Minibinder design against a DUF3368 domain

The binder covered a largely helical surface of a DUF3368 domain-containing protein from a Candidatus Bathyarchaeota archaeon, where tyrosines and other hydrophobic side chains lay among charged residues. All structures and binding effects described here were computed, not measured.

Target sequence: MPKPLVFDSTPLIYLTRSSLAEFLKEIIQPKFTTASVFEEVVREGKRKRAPESSLLETLFEKEIIKVHTISNKGYLKYVKEMASLNEMQPLHEAEAEVLCLTKELNGVAVADDNVARSVARILGMELHGTGYILGKIYATAKIDKEKLVEKVKEMRDGGWYVWAEDYLKIIDYLKNL

Starting binder, 76 residues: QSPLSYPELQARQARLIEMIQRTFWAINDGDGDDDDDDDDDAAALAARRRRLNAKLGTLIRKLRTTRQQMRAKRNQ

Computed backbone of the complex, before any changes:
């Protein structure tokens, strides 16, 4: 059985802003997120009048992405302790919860944060960024890869923060699909 | 100040990360890493979980110390 995908907020926001989130239903892996991510992207998003919030709510209503509550919060302490090894950049609570849910479901974390990637590496947890989801969308939907490259450029221009090296790797990956 | 060289500290870090991974993934519930202790007894299961959590905390602290020592060697 394919491992479930556990989404942080950033991939969901930018996939939705780029009109790509509708293709998530075509990805075979079960898709989950935490209550904290749901609160952020739907409830807080509506309060802030974020344009993607209503579309994201629809994904949850149709159960394309399901909300799970972490059952063992004991892991949260250790995820945060691992993140604190980076003195300058703490891991936010919501991101730590995504990693904990990923462990509980034995899944794959989907997050773009470099501290989260570092923690996942130390823990031996599979973690991929938004580019991984873009590759899956390309494989299942009939979207041409030049269009996907354009969408990634739009994401970057719209505030999607990744290191320049990581951005270039994503662009290169998409061009060689 | 650590008596270990930078390469020796790197090797310690790698071992600590491996041990952290094994411990972290063993904590989940009846995966059998400590079979001689307990899966028939709720108290024994709780004791195993407490031992593994304490071990994980110790390993993380050791990793923090090792990384601090590596930074100190780089600044020399």
């Amino acid at each position: 059985m394919p491992k479930p995908l556990v989404f942080d907020s950033t991939p969901l926001i930018y996939l939705t802003r780029s009109s790509l989130a509708e293709f998530l239903k075509e990805i075979i892996q079960p898709k989950f997120t935490t209550a904290s991510v749901f609160e952020e992207v739907v409830r807080e998003g509506k309060r802030k009048r974020a344009p993607e919030s209503s579309l994201l709510e629809t994904l949850f209503e149709k159960e394309i992405i399901k909300v799970h509550t972490i059952s063992n919060k004991g892991y949260l302490k250790y995820v945060k302790e691992m993140a604190s090894l980076n003195e300058m950049q703490p891991l936010h609570e919501a991101e730590a919860e995504v990693l904990c849910l990923t462990k509980e479901l034995n899944g794959v974390a989907v997050a773009d944060d470099n501290v989260a990637r570092s923690v996942a590496r130390i823990l031996g947890m599979e973690l991929h960024g938004t580019g991984y989801i873009l590759g899956k969308i390309y494989a299942t939907a009939k979207i041409d890869k030049e269009k996907l490259v354009e969408k990634v450029k739009e994401m970057r221009d719209g505030g999607w923060y990744v290191w320049a090296e990581d951005y270039l790797k994503i662009i290169d990956y998409l061009k060689n699909l | 100040q650590s008596p270990l060289s930078y390469p020796e500290l790197q090797a310690r870090q790698a071992r600590l990360i491996e041990m952290i991974q094994r411990t972290f993934w063993a904590i989940n519930d009846g995966d059998g890493d400590d079979d001689d202790d307990d899966d028939d007894d709720a108290a024994a299961l709780a004791a195993r979980r407490r031992r593994l959590n304490a071990k994980l905390g110790t390993l993380i602290r050791k990793l923090r110390t090792t990384r601090q020592q590596m930074r100190a060697k780089r600044n020399q």

The starting binder's first helix lay against target residues Y75, K103 and R121 to M125, while its second ran along Y78 to E87. Below, residues numbered 71 or lower belong to the binder and higher ones to the target. Each candidate was built on, and compared with, the current lead, initially the starting design.

From what the model said, I17E+F24A+L56Y likely diminished binding severely. No reliable complex was predicted. I17 had rested on target I122, F24 on K103, L123 and M125, and L56 on Y78. Adding a charge, removing a ring and crowding the tyrosine could each have hurt these nonpolar contacts.

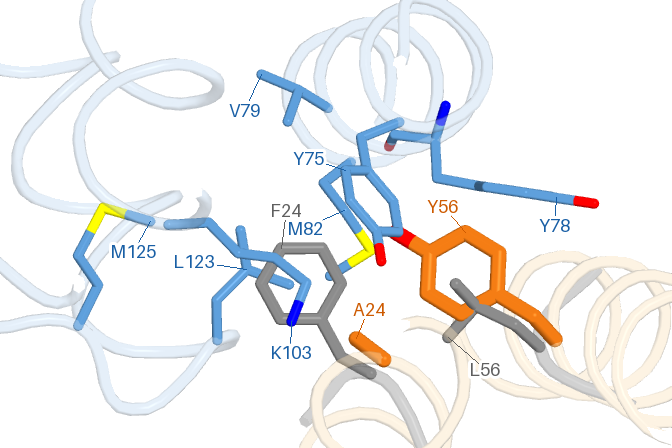
F24A+L56Y overlaid on the earlier pose near target Y78, K103, L123 and M125, with old side chains gray, new ones orange and target residues blue. In every panel, a dashed line is a polar contact in that particular model; the discussion ignores those that don't recur across predictions.

The next candidate modeled was F24W+N28G+R67F, and it appeared to enhance binding. W24 kept the phenylalanine's partners, extended to target Y75, Y78 and V79, and formed a backbone hydrogen bond with K103. F67 packed against L85 and I122, where arginine had only grazed L85. Position 28 stayed marginal, and N53 gained a hydrogen bond to Y78. Fuller coverage of hydrophobic surface probably helped, though no change was tested alone. This became the current lead.

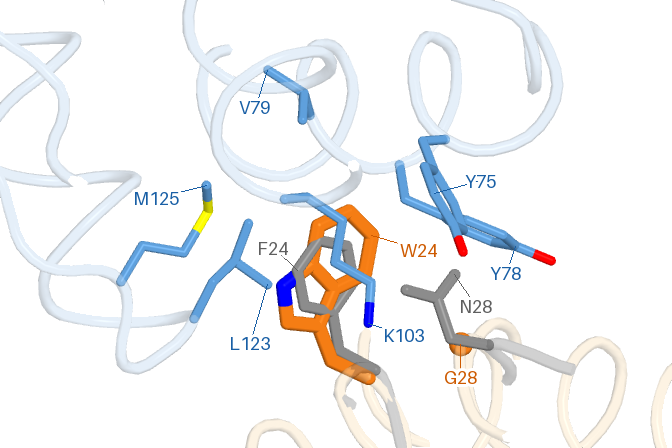
F24W+N28G beside target Y75, Y78, V79, K103, L123 and M125.

Following D31E+R71L, the binder was predicted to hold the target less tightly. The longer glutamate lost loop residue D31's hydrogen bond to target Y75, and leucine could not replace R71's salt bridge with E87. A new contact between I60 and E81 apparently did not compensate.

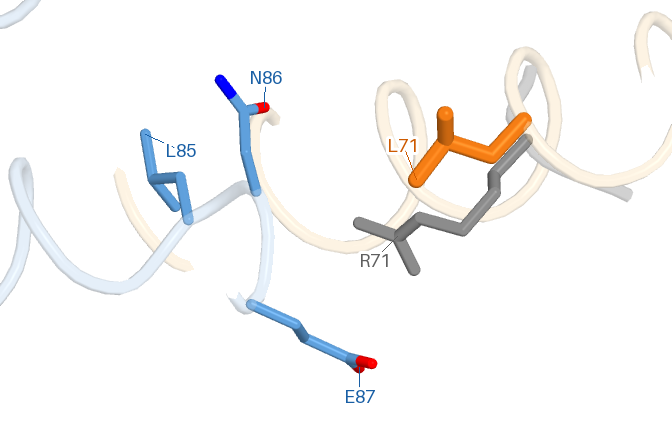
R71L near target L85, N86 and E87.

According to the model, W24L+W25Y+R64N likely weakened binding greatly. The binder had no dependable placement. Leucine offered much less surface than W24, tyrosine replaced a tryptophan that had hydrogen-bonded to the target's L123 backbone, and asparagine may have been too short for R64's contacts with S84 and L85.

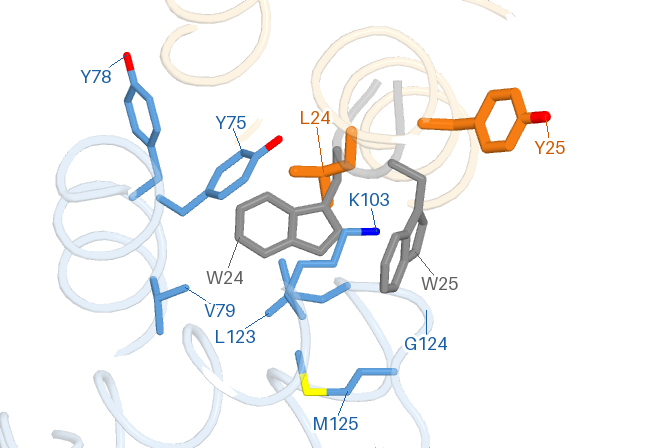
W24L+W25Y near target Y75, Y78, K103, L123 and M125.

When D31N+G57V+I60W was modeled, it appeared to impair binding severely. V57 packed on target Y78, but W60 contacted M82 and L85 where isoleucine had contacted Y78 and M82. N31 let go of Y75, W25 lost L123 and M125, and N53 lost its backbone hydrogen bond to Y78. Such scattered losses suggested that added bulk had shifted the binder.

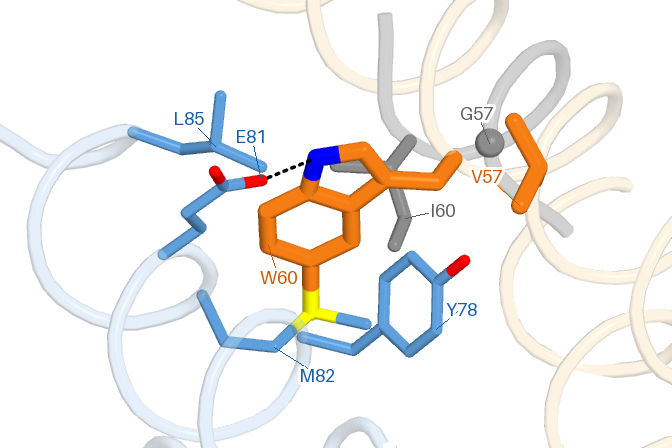
I60W+G57V beside target Y78, E81, M82 and L85.

With R64I+R71T, the binder was expected to bind less tightly. Isoleucine preserved the packing on target L85 but could not hydrogen-bond to S84. Threonine gave up the E87 salt bridge, and F67 lost touch with I122. This end of the helix seemed to benefit from long polar side chains.

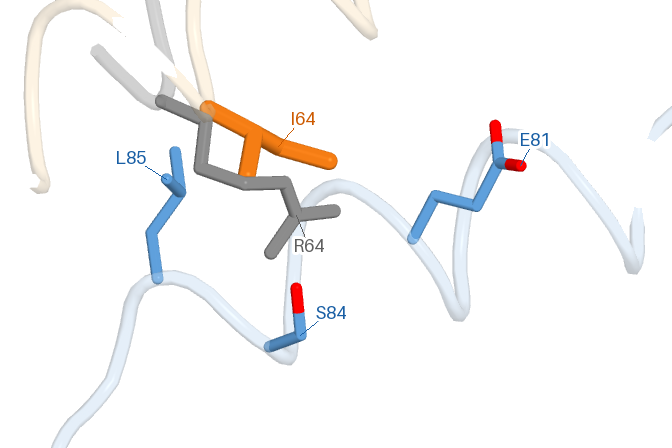
R64I near target E81, S84 and L85.

The model indicated that I27L+G57D likely enhanced binding. Where glycine had only brushed target Y78, D57 hydrogen-bonded to it and formed a salt bridge with K77, despite the like charge of E81 nearby. L27 remained peripheral, so the aspartate was the likelier, though unisolated, source of the gain. W25 lost its contacts with L123 and M125 and now only grazed K103. This candidate became the current lead.

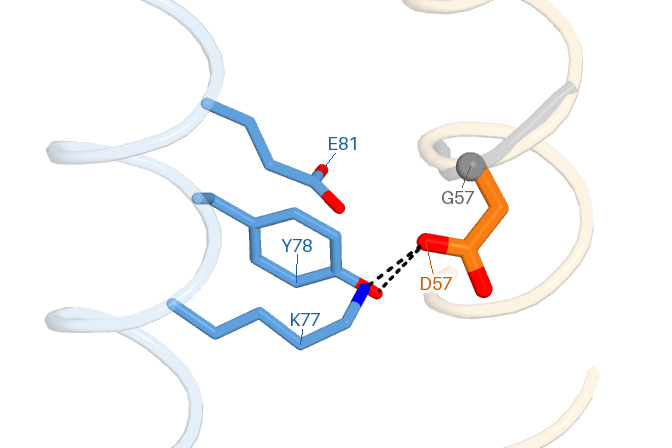
G57D beside target K77, Y78 and E81.

In the model of L27I+N53D, binding appeared essentially unaffected. Position 27 still made only glancing contact. D53 retained asparagine's hydrogen bonds to target Y78 but not its packing, and D57 lost its own bond to that tyrosine. These losses were apparently tolerable, and the current lead stayed.

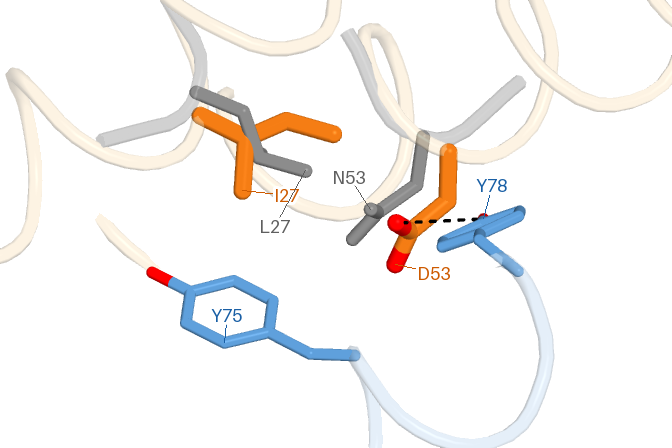
N53D+L27I near target Y75 and Y78.

After Q21V+D31V, the binder was predicted to bind far less tightly. No convincing pose emerged. Q21 had hydrogen-bonded to the backbone of target R121 and I122, which a valine side chain cannot do. D31 by then only skimmed N72 and Y75, making the glutamine the more plausible loss.

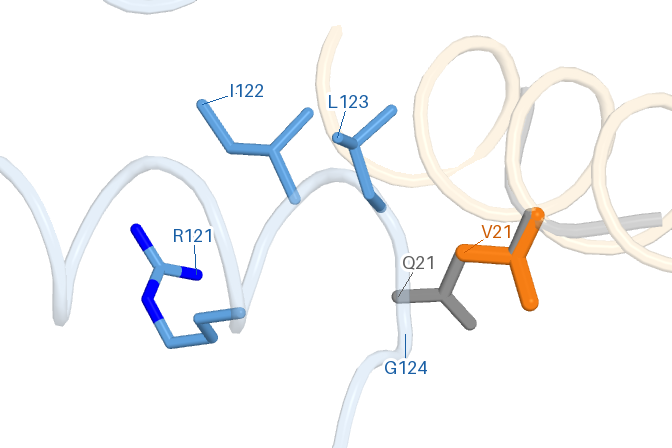
Q21V overlaid on the earlier pose beside target R121 to G124.

By the model's account, W25Q+G28D likely had little effect on binding. Q25 grazed target K103 as tryptophan had, suggesting the large ring was now dispensable. D28 gained packing and a salt bridge with K103, but Q21 lost its hydrogen bond to I122, perhaps offsetting that. The changes were not carried forward.

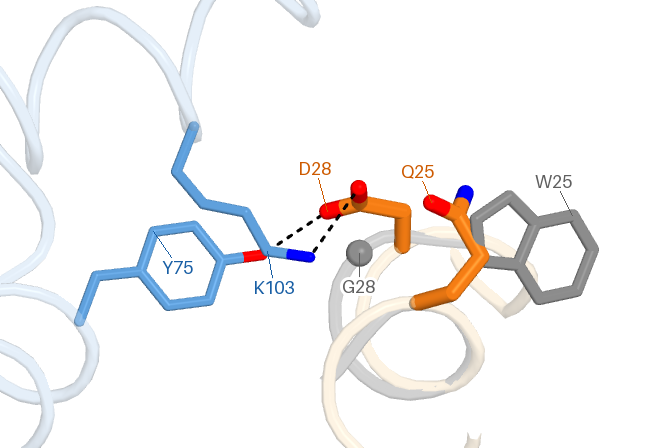
G28D+W25Q near target Y75 and K103.

Modeled next was Q21E+G28V+D57N, which appeared to impair binding greatly. The complex could not be placed reliably. Glutamate has glutamine's shape but lacks the amide that donates hydrogen bonds to backbone carbonyls. Asparagine also removed the charge paired with target K77, and valine added bulk near Y75 and K103. Any of these could have contributed.

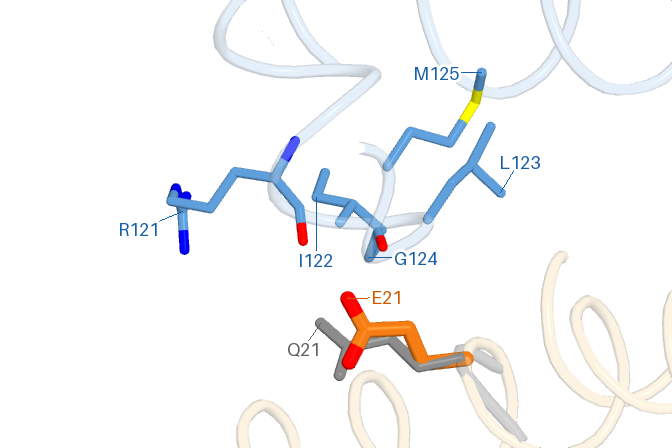
Q21E overlaid on the earlier pose beside target R121 to M125.

Following W24Y+R71N, the binder was expected to bind much more weakly. No trustworthy pose remained. Tyrosine would cover less of the hydrophobic patch around target V79, L123 and M125 and bring a hydroxyl into it, while asparagine could not form the E87 salt bridge. Earlier replacements of R71 had cost less, which cast suspicion on the tyrosine.

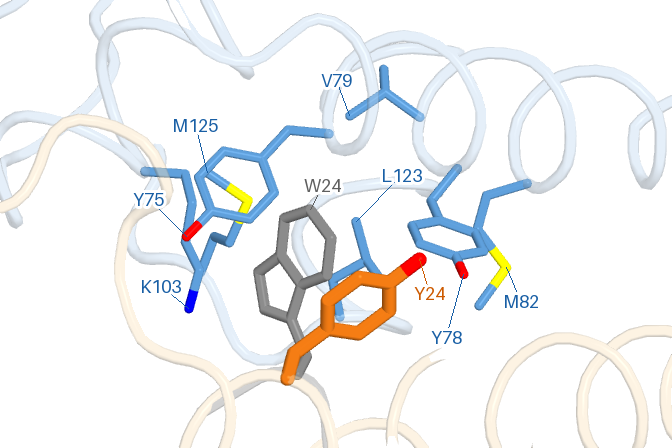
W24Y overlaid on the earlier pose among target Y75, Y78, V79, L123 and M125.

From what the model said, L27M+R71K likely left binding about the same. Lysine kept the salt bridge with target E87 and packed against it, suggesting that a long cationic side chain sufficed. M27 settled onto Y75 and Y78, which leucine had only brushed, while F67 lost I122. The current lead was retained.

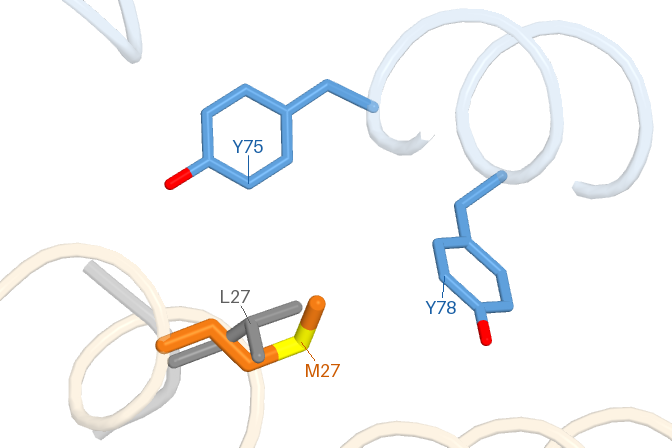
L27M beside target Y75 and Y78.

When W25D+L56V was modeled, it appeared to weaken binding severely. There was no credible pose. W25 had hardly touched target K103, so its contacts did not explain this. The shorter valine may have lost L56's packing on Y78, and both new residues are poorer helix formers than those they replaced.

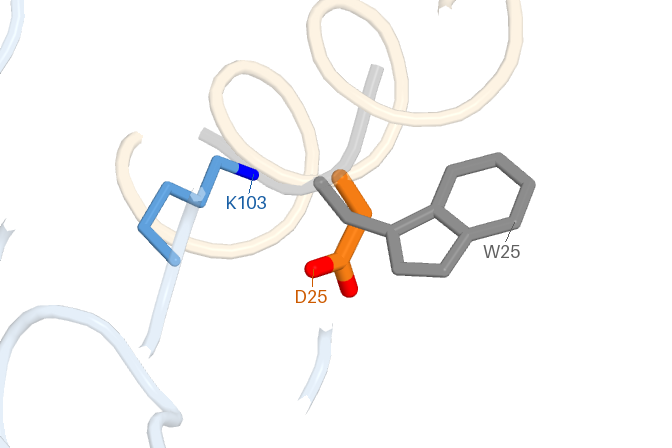
W25D overlaid on the earlier pose near target K103.

With I17F+W24Y+I60H, the binder was predicted to bind far less tightly. Its position on the target was uncertain. Besides losing W24 again, it had rigid rings in place of the isoleucines that had fitted against target I122 and against Y78, E81 and M82. The damage could not be apportioned.

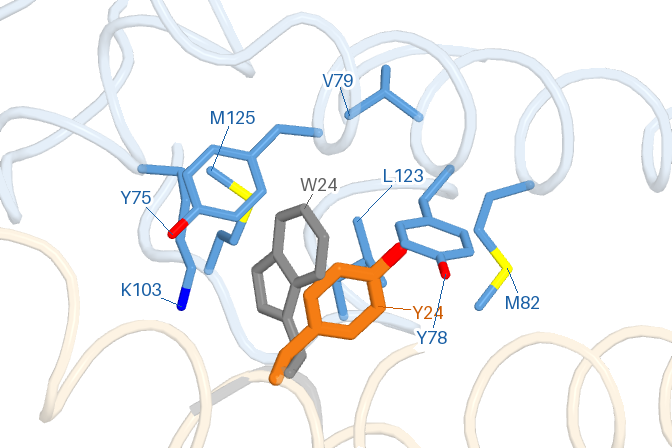
W24Y overlaid on the earlier pose near target Y78, V79, M82 and L123.

The model suggested that Q21E+I60F+R64Y likely diminished binding sharply. No reliable arrangement was found. Q21's donor group was gone again, and aromatic rings replaced I60 over target M82 and R64 beside S84 and L85, possibly crowding the contact between helices.

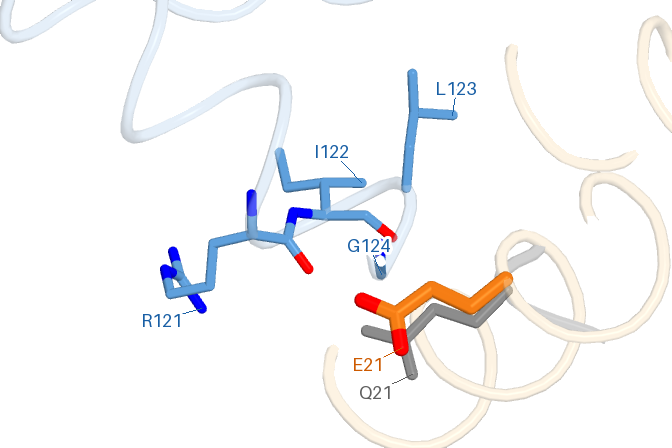
Q21E overlaid on the earlier pose next to target R121 to G124.

The model of Q21M+F67A appeared to show greatly impaired binding. It gave no dependable complex. Methionine has roughly glutamine's reach but cannot donate hydrogen bonds to the target's R121 and I122 backbone, and alanine removed the ring lying on L85 and I122. Either loss might have been responsible.

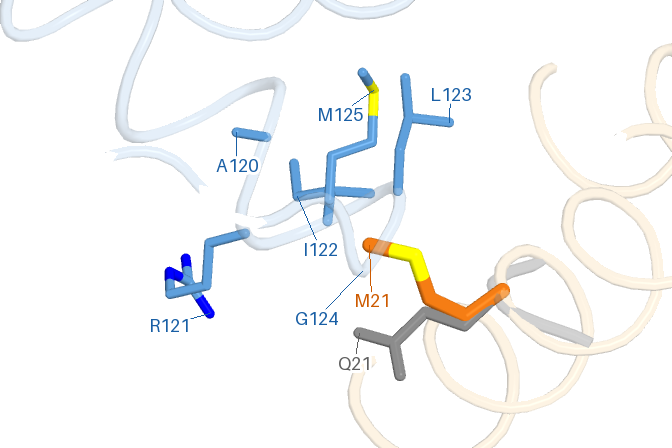
Q21M overlaid on the earlier pose beside target A120 to M125.

After W24Y+N53F+I60Y, the binder was expected to bind far more weakly. It again lacked a convincing pose. Phenylalanine could not reproduce N53's side-chain hydrogen bond to target Y78, and tyrosines replaced both W24 and I60, which also packed on that residue. Too much may have changed around Y78 at once.

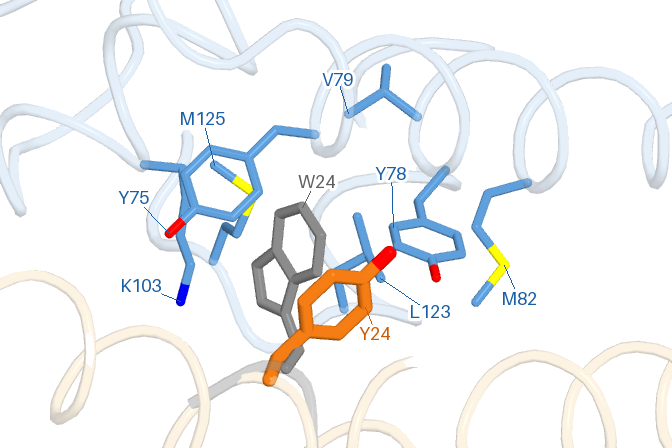
W24Y overlaid on the earlier pose near target Y75, Y78, V79 and M82.

The best design overall carried F24W+I27L+N28G+G57D+R67F. It was predicted to bind far better than the starting design, with a confidently modeled interface.

Final binder: QSPLSYPELQARQARLIEMIQRTWWALGDGDGDDDDDDDDDAAALAARRRRLNAKLDTLIRKLRTTFQQMRAKRNQ

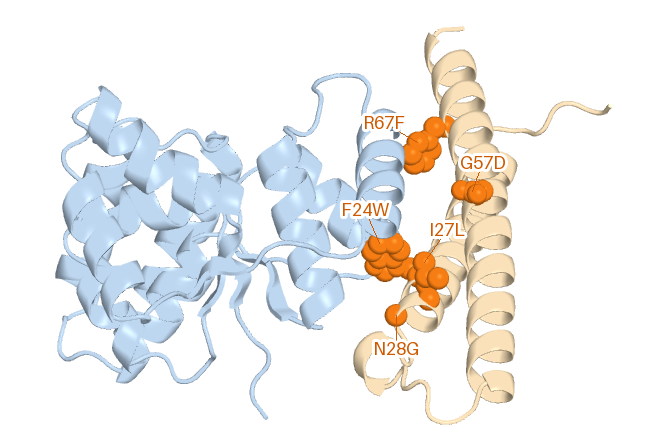
The whole final complex, with the target pale blue, the binder pale orange and side chains that differ from the start as orange spheres.

Taken together, the predictions favored a hydrophobic center with polar anchors around it, although every candidate combined changes, so individual preferences remained inferences. The center used tryptophan at binder position 24, spanning target Y75, Y78, V79, K103, L123 and M125, and phenylalanine at 67, over L85 and I122. Aliphatic side chains filled in around them: I17 on target I122, I20 on M82, L56 on Y78, I60 on Y78, E81 and M82, and L63 on L85.

For anchors, the predictions favored glutamine at binder position 21 against the target's R121 and I122 backbone, asparagine or aspartate at 53 for Y78, aspartate at 57 for K77 and Y78, arginine at 64 for S84, and arginine or lysine at 71 for E87. Positions 25, 27 and 28 tolerated some variation. The changes to avoid, on this computed evidence, were replacing Q21, putting alanine, leucine or tyrosine at 24, placing a ring at 60, and removing the positive charge at 71.